# Mutating an antibody Fv against a Bacteroidales tetratricopeptide repeat protein

The target is a tetratricopeptide repeat protein from Bacteroidales.

Target sequence: MKERIRNLLSTERADEAIAELDAFRNAGGSMDDELFYLLGNAWRKKGNWQMAMNNYLEAVHLNPGSPAQQALDIANEILDFYNKDMYNQ

Starting Fv, numbered sequentially along each chain: VH: QVELVQSGAEVKKPGESLKISCKGSGYNINDYFFGWVRQAPGKGLEWMGIINLENDTTRYSPSFQGQVTISADKSISTAYLQWSSLKASDTAMYYCATFNILLFGLEYWGQGTLVTVSS VL: DIALTQPASVSGSPGQSITISCTGTSSDVGGRFIVSWYQQHPGKAPKLMITDNVLRPSGVSNRFSGSKSGNTASLTISGLQAEDEADYYCSSVDTKRSLLVFGGGTKLTVL

Computed backbone of the complex, before any changes:
């Protein structure tokens, strides 16, 4: 599943990645830190920073060593510096 | 597609001033942040800093803070890199590139501007 | 502060697979790096090859793949070809460096 989600993100199919992760969760699947990070990446690719950051926070909660922490740091730098309108796309 | 076209090569003496340019064109150019990257002869890439063309907000790498000026003219989609007093150690290739916040990467690159500073 | 260390050079023969490493050396970077990879041919601008540790931008051959384990990111080139001979740079976001830091680069020689 993780490899398939990465392939969808590599081919600019973020909507399909979100749909698959939502279906997995709705079917009772357990989201680990890597799946939350991938879901955050999918929402970032769509430009939805609020959803991206919410999922990155879940990833960091489960694993403080997640790359989602660096994604959060980038988002905070850009949004605090350039305008929070980027969160509302 | 986005295209970045940089000003031509420069040959200068120490102490002279210089301003080089990077003009962006293509759709969505306003969604990009322009960065400057230095590459000294035979050396690797060095990050210099970034500018947002919409509001002229700049951030410099610590190594370049106070050493160069990054500026822009959004009316012509152009970013600038400027020295008030060149040094021989400024001899390098200078690239502009666009940072895409959705990719966390430098997506489009200019062709480079070679700056040679020699006495 | 993030520092990225790459081997100075790697080599391989046509048709082989090779791997270029990029190791974070800053004390504050467990598995937190988000790594991009760039290819640079002599006299040309770099080209973005990998984002988000593992993702290929549109138009990049699937012979290029990225991976990351702990503090080490890797770029793997399968089915090595003569045109793959270039310099390769890893990069990570570092907000203390005002967005980016680059590794020192790796020269790939084909045969």
């Amino acid at each position: 599943m993780k490899e398939r989600i990465r392939n969808l993100l590599s081919t600019e199919r973020a909507d399909e990645a979100i749909a698959e992760l939502d279906a997995f969760r709705n079917a009772g699947g357990s989201m680990d830190d890597e799946l939350f990070y991938l879901l955050g990446n999918a929402w970032r690719k769509k430009g939805n920073w609020q959803m991206a950051m919410n999922n990155y926070l879940e990833a960091v909660h489960l694993n403080p060593g997640s790359p989602a922490q660096q994604a959060l740091d980038i988002a905070n730098e850009i949004l605090d510096f350039y305008n929070k309108d980027m969160y509302n796309q | 597609q986005v295209e970045l076209v940089q000003s031509g090569a420069e040959v200068k003496k120490p102490g002279e001033s210089l301003k080089i340019s990077c003009k962006g064109s293509g759709y969505n150019i306003n969604d990009y942040f322009f960065g400057w990257v230095r590459q000294a002869p035979g050396k690797g890439l060095e990050w210099m800093g970034i500018i947002n063309l919409e509001n002229d907000t700049t951030r410099y790498s610590p190594s370049f803070q106070g050493q160069v000026t990054i500026s822009a003219d959004k009316s012509i989609s152009t970013a600038y890199l400027q020295w008030s007093s060149l040094k021989a150690s400024d001899t390098a290739m200078y690239y502009c590139a666009t940072f895409n916040i959705l990719l966390f990467g430098l997506e489009y690159w200019g062709q480079g501007t070679l700056v040679t500073v020699s006495s | 502060d993030i520092a990225l260390t790459q081997p100075a050079s790697v080599s391989g023969s046509p048709g082989q697979s090779i791997t270029i490493s990029c190791t974070g050396t800053s004390s504050d970077v467990g598995g937190r790096f988000i790594v991009s990879w760039y290819q640079q041919h002599p006299g040309k601008a770099p080209k973005l090859m990998i984002t988000d540790n593992v993702l290929r931008p549109s138009g990049v051959s699937n012979r290029f793949s990225g991976s990351k384990s702990g503090n080490t990111a890797s770029l793997t080139i399968s089915g090595l070809q003569a045109e793959d001979e270039a310099d390769y740079y890893c990069s990570s976001v570092d907000t203390k460096r005002s967005l980016l830091v680059f590794g020192g680069g790796t020269k790939l020689t084909v045969l």

Every structure and outcome here is a computational prediction, and none has been checked by experiment.

## Round 1: heavy L103Q + F104K

Two neighbors in CDR-H3 change together. Heavy L103 only grazes target R44 and K45, while heavy F104 packs against target R44, W49, A71 and I74.

Predicted affinity decreases, so the starting design remains the baseline. The variant cannot be placed confidently on the target, leaving its contacts unknown. A charge in largely nonpolar surroundings is a plausible cause, but the two mutations cannot be judged separately.

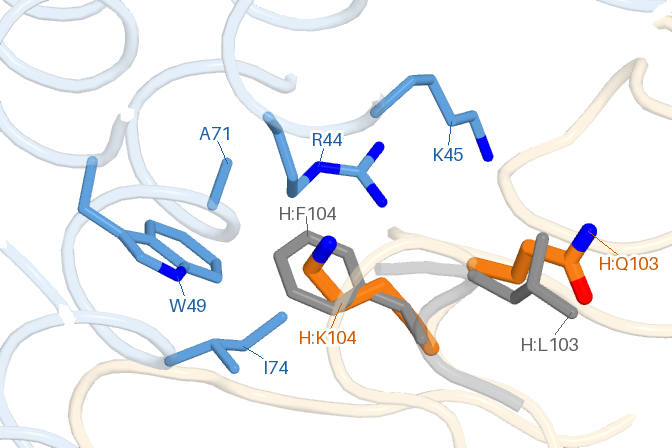
Heavy L103Q + F104K overlaid on the baseline pose, with old side chains in gray, new ones in orange, and target R44, K45, W49, A71 and I74 in blue. Each close-up shows one of several predicted models, with close polar atoms joined by dashes; the text goes by what most predictions agree on, which may be fewer bonds.

## Round 2: light D52S

Light D52, in CDR-L2, forms salt bridges with R44 and K45 on a target helix. Serine in its place is predicted to diminish binding sharply.

No reliable pose emerges. A small, neutral hydroxyl probably cannot replace a carboxylate that pairs with two positive side chains.

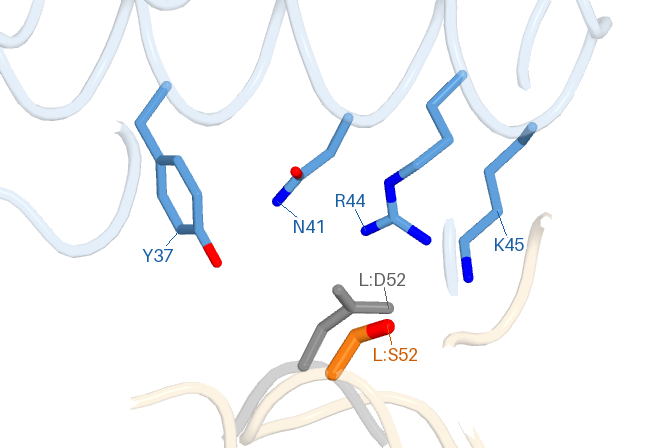
Light D52S overlaid on the baseline pose, beside target Y37, N41, R44 and K45.

## Round 3: heavy F104M

Methionine replaces the heavy F104 ring that lies against target R44, W49, A71 and I74. The variant is inferior by the score.

Its binding geometry is uncertain. Methionine is nonpolar but flexible, which suggests that the site favors a flat, rigid ring as well as hydrophobicity.

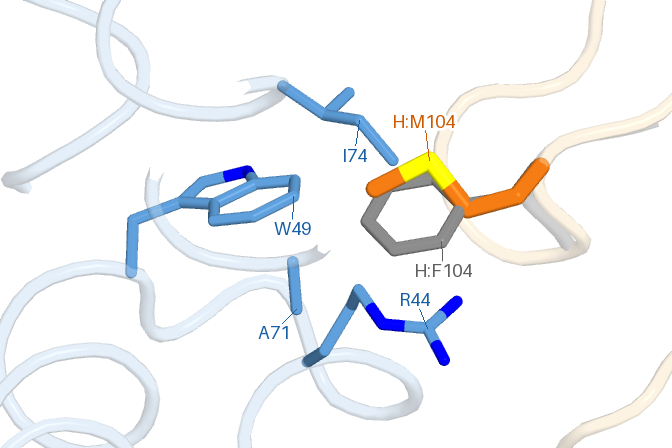
Heavy F104M overlaid on the baseline pose, among target R44, W49, A71 and I74.

## Round 4: light D52N

Light D52, the partner of target R44 and K45, now becomes its amide counterpart. Predicted affinity decreases greatly.

The modelled complex is too uncertain to interpret. Still, asparagine keeps nearly the same shape while losing the charge, so this result and the serine result both point to the charge as the feature that matters.

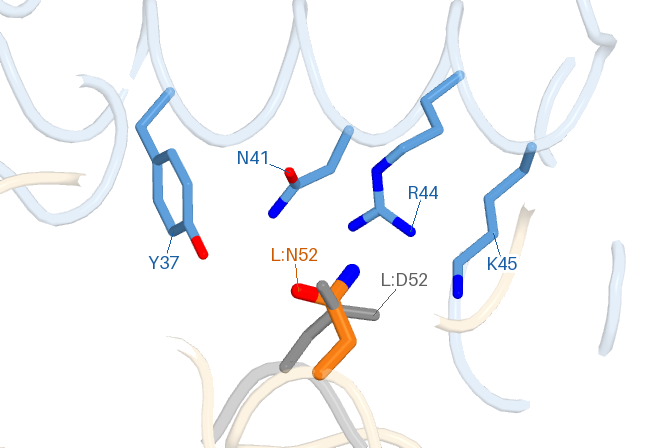
Light D52N overlaid on the baseline pose, near target Y37, N41, R44 and K45.

## Round 5: heavy F104E

Glutamate takes the place of heavy F104, next to target R44, W49, A71 and I74. The mutation is expected to reduce affinity severely.

There is no dependable pose. Although an acid could in principle pair with target R44, losing the ring and stripping water from a carboxylate beside nonpolar residues probably cost much more.

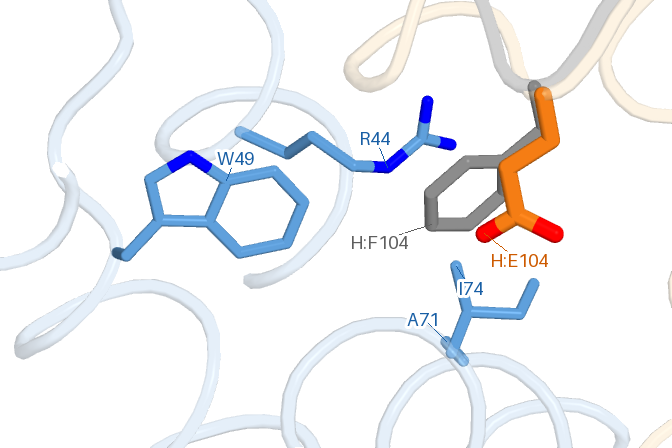
Heavy F104E overlaid on the baseline pose, with target R44, W49, A71 and I74.

## Round 6: heavy T57M

In CDR-H2, heavy T57 rests against target F81. With methionine here, predicted affinity is essentially unchanged, and the baseline keeps threonine.

Methionine touches the same ring, so its extra length apparently brings no net benefit.

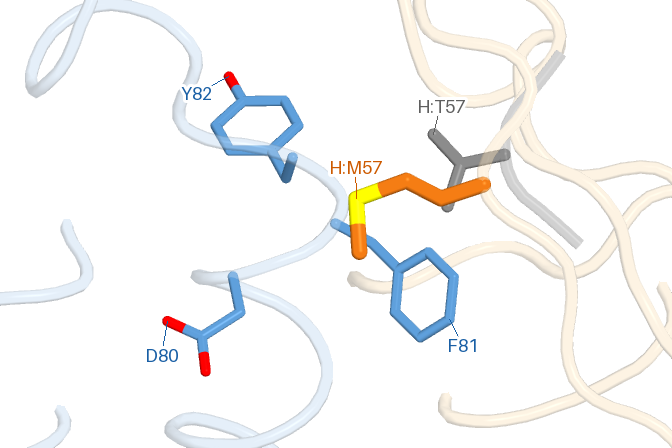
Heavy T57M beside target D80, F81 and Y82.

## Round 7: heavy R59E

This mutation reverses the charge of heavy R59, a CDR-H2 residue that forms a salt bridge with target E77 and leans on target F81. It is predicted to diminish binding.

The new contacts cannot be assigned with confidence. Most likely, attraction to target E77 gives way to repulsion.

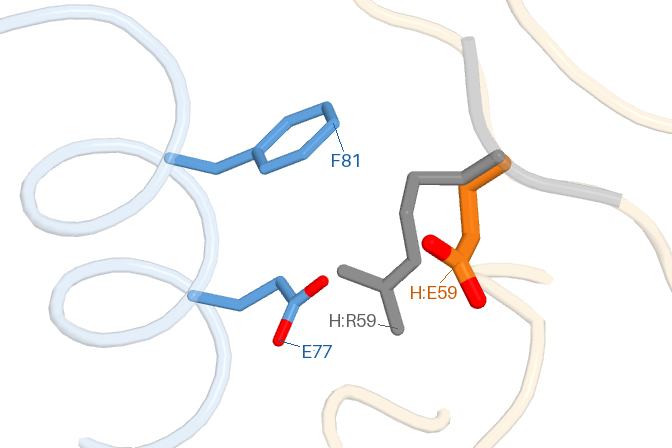
Heavy R59E overlaid on the baseline pose, near target E77 and F81.

## Round 8: heavy F33L + light T51W

Heavy F33, in CDR-H1, contacts target I78 and Y82, while the framework residue light T51 just brushes target K45. Shrinking the first to leucine and enlarging the second to tryptophan gives a design that is inferior by the score.

No trustworthy pose is available. Lost aromatic packing, crowding by tryptophan, or both could be responsible.

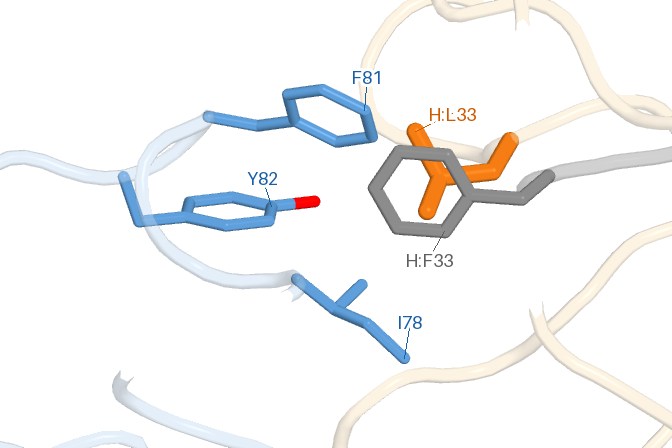
Heavy F33L with target I78, F81 and Y82.

## Round 9: heavy N52L

Heavy N52, in CDR-H2, holds a polar amide against target Y82. Leucine is predicted to boost binding strongly, and this variant becomes the baseline.

The leucine packs against both target F81 and Y82. Nearby, heavy N55 gains a backbone hydrogen bond with target K84, and heavy T57 bonds to the backbone of target F81. A nonpolar side chain of similar size probably suits the two aromatic rings better and may help the loop settle against them.

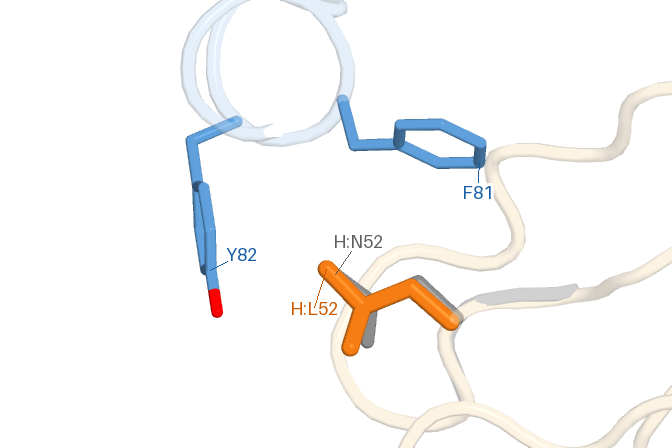
Heavy N52L beside target F81 and Y82.

## Round 10: heavy F33V

In the new baseline, heavy F33 lies against target F81 and Y82. When it becomes valine, predicted affinity decreases steeply.

Valine still touches both rings, and heavy D31 gains a backbone hydrogen bond with target Y82. However, the hydrogen bonds acquired in round 9 disappear, as does packing between heavy L103 and target K45. The short, branched valine may be unable to support the surrounding arrangement.

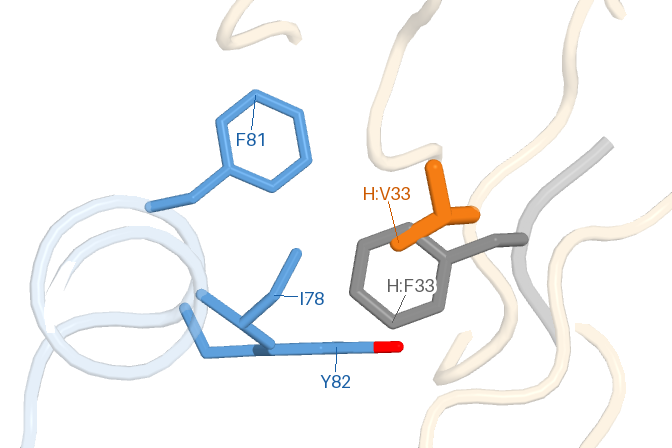
Heavy F33V near target I78, F81 and Y82.

## Round 11: heavy F104D

Heavy F104, still seated against target R44, W49, A71 and I74, becomes aspartate. By the score, the variant is far inferior to the baseline.

It yields no convincing pose. As with glutamate, the likely problem is a strongly hydrated acid where a broad nonpolar surface fits.

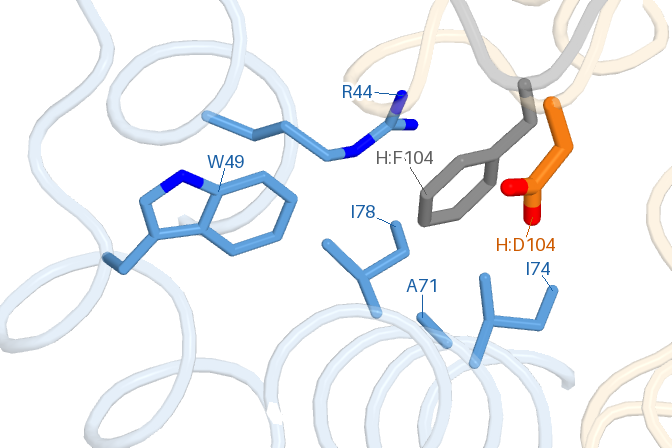
Heavy F104D overlaid on the baseline pose, with target R44, W49, A71, I74 and I78.

## Round 12: light F33I + L99F

Light F33, in CDR-L1, makes only glancing contact with target Q70, and light L99, in CDR-L3, packs against target E77. Together, the two mutations are expected to enhance affinity, and both enter the baseline.

Light I33 remains marginal, whereas light F99 reaches target F81 as well as E77. Light S92 and the backbone of light I34 gain hydrogen bonds to target Q70, while heavy L103 loses its packing against target K45. The added aromatic contact is a reasonable explanation, but neither mutation is tested alone.

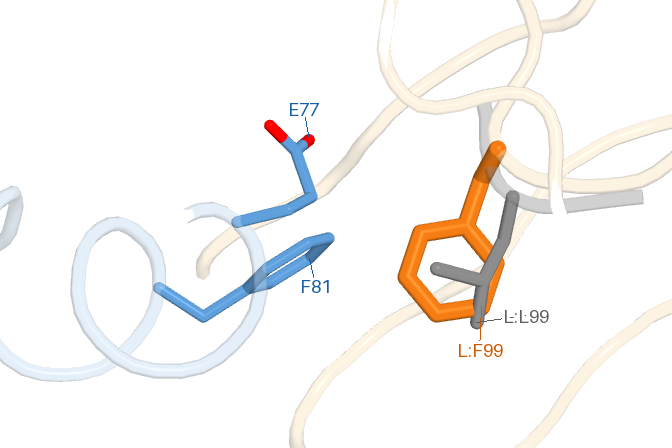
Light L99F beside target E77 and F81.

## Round 13: light G31K

Lysine replaces light G31, a CDR-L1 residue that skims target G65 and P67. Predicted affinity increases, and the mutation is carried forward.

The lysine scarcely reaches target G65, and the hydrogen bond between light S92 and target Q70 is lost. These contacts do not explain the gain.

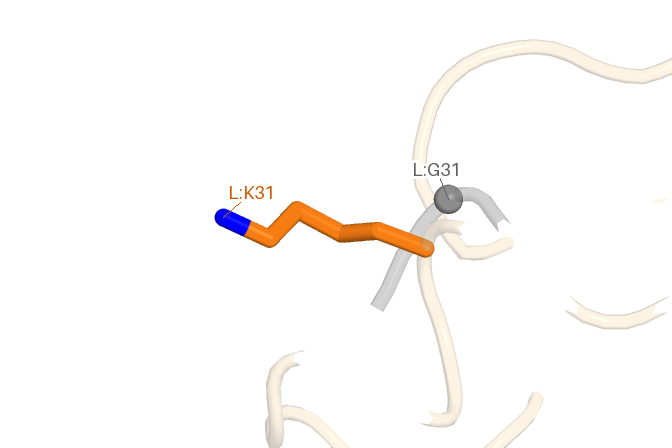
Light G31K, with no target residue close enough to be drawn.

## Round 14: heavy F33L

Heavy F33, which contacts target F81 and Y82, changes to leucine, this time alone. The variant is about level with the baseline by the score, so phenylalanine stays.

Leucine keeps both contacts. Heavy D31 gains a backbone hydrogen bond with target Y82, and light T95 loses its packing against target E77. Set beside valine, this suggests that sufficient nonpolar reach matters more than aromaticity. It also casts suspicion on light T51W in round 8, although the baseline has since changed.

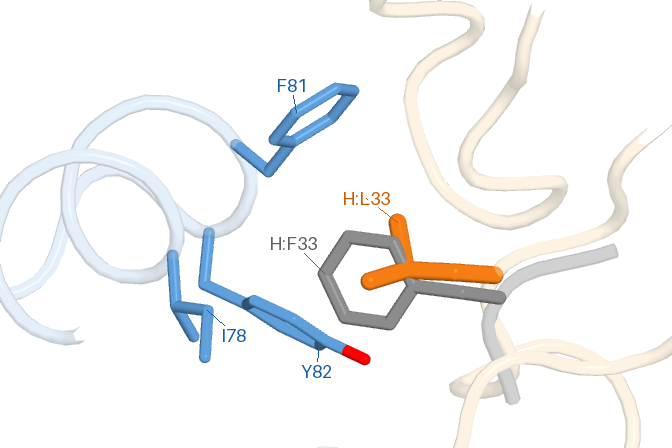
Heavy F33L near target I78, F81 and Y82.

## Round 15: heavy L102E

In CDR-H3, heavy L102 packs against target R44 and W49 and makes a backbone hydrogen bond to that arginine. Glutamate here is expected to reduce affinity and is not kept.

The hydrogen bond survives, but the side chain now rests against target G47 instead. Light L55 also trades target R6 for S10. Nearby positive charges apparently do not compensate for the lost nonpolar packing.

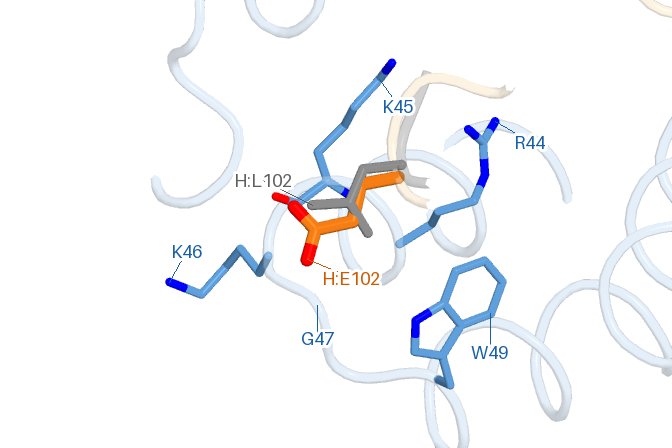
Heavy L102E with target R44, K45, K46, G47 and W49.

## Round 16: heavy R59Y

Tyrosine replaces heavy R59, which pairs with target E77 and lies against target F81. The mutation is predicted to diminish binding greatly, and the baseline stands.

Tyrosine retains the contact with target F81, but the salt bridge is gone and the pose shifts. Among other changes, light D52 loses its salt bridge with target K45, and heavy I50 leaves target F81. New contacts form with target Y37, I78 and Y82 but seem insufficient. Together with round 7, this argues for a positive charge opposite target E77.

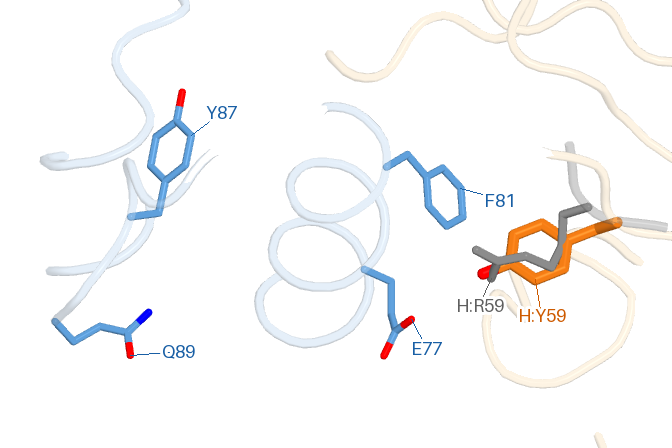
Heavy R59Y near target E77, F81, Y87 and Q89.

## Heavy N52L + light G31K + F33I + L99F

The best design in the series combines these four mutations. It is far superior to the starting design by the score, and its interface is predicted with confidence.

Final Fv: VH: QVELVQSGAEVKKPGESLKISCKGSGYNINDYFFGWVRQAPGKGLEWMGIILLENDTTRYSPSFQGQVTISADKSISTAYLQWSSLKASDTAMYYCATFNILLFGLEYWGQGTLVTVSS VL: DIALTQPASVSGSPGQSITISCTGTSSDVGKRIIVSWYQQHPGKAPKLMITDNVLRPSGVSNRFSGSKSGNTASLTISGLQAEDEADYYCSSVDTKRSFLVFGGGTKLTVL

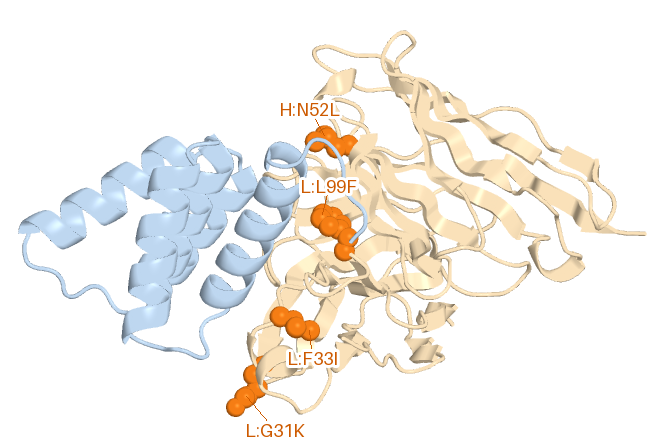
The whole final complex, with the target in pale blue, the binder in pale orange, and side chains that differ from the start as orange spheres.

The predictions favor nonpolar coverage of two target patches. Around target W49, heavy F104 is preferred to every replacement tried, heavy L102 is preferred to glutamate, and heavy I101 adds packing. At target F81 and Y82, they favor leucine at heavy 52 and phenylalanine or leucine at heavy 33. Light F99 joins this patch, though its predicted benefit is seen only together with light I33. At the periphery, lysine is favored over glycine at light 31 for reasons that remain unclear.

They also favor two charge matches: acidic light D52 against target R44 and K45, and basic heavy R59 against target E77. The changes to avoid are removing either charge, shortening heavy 33 to valine, giving up the ring at heavy 104, and placing acids at heavy 102 or 104, even with target R44 close by.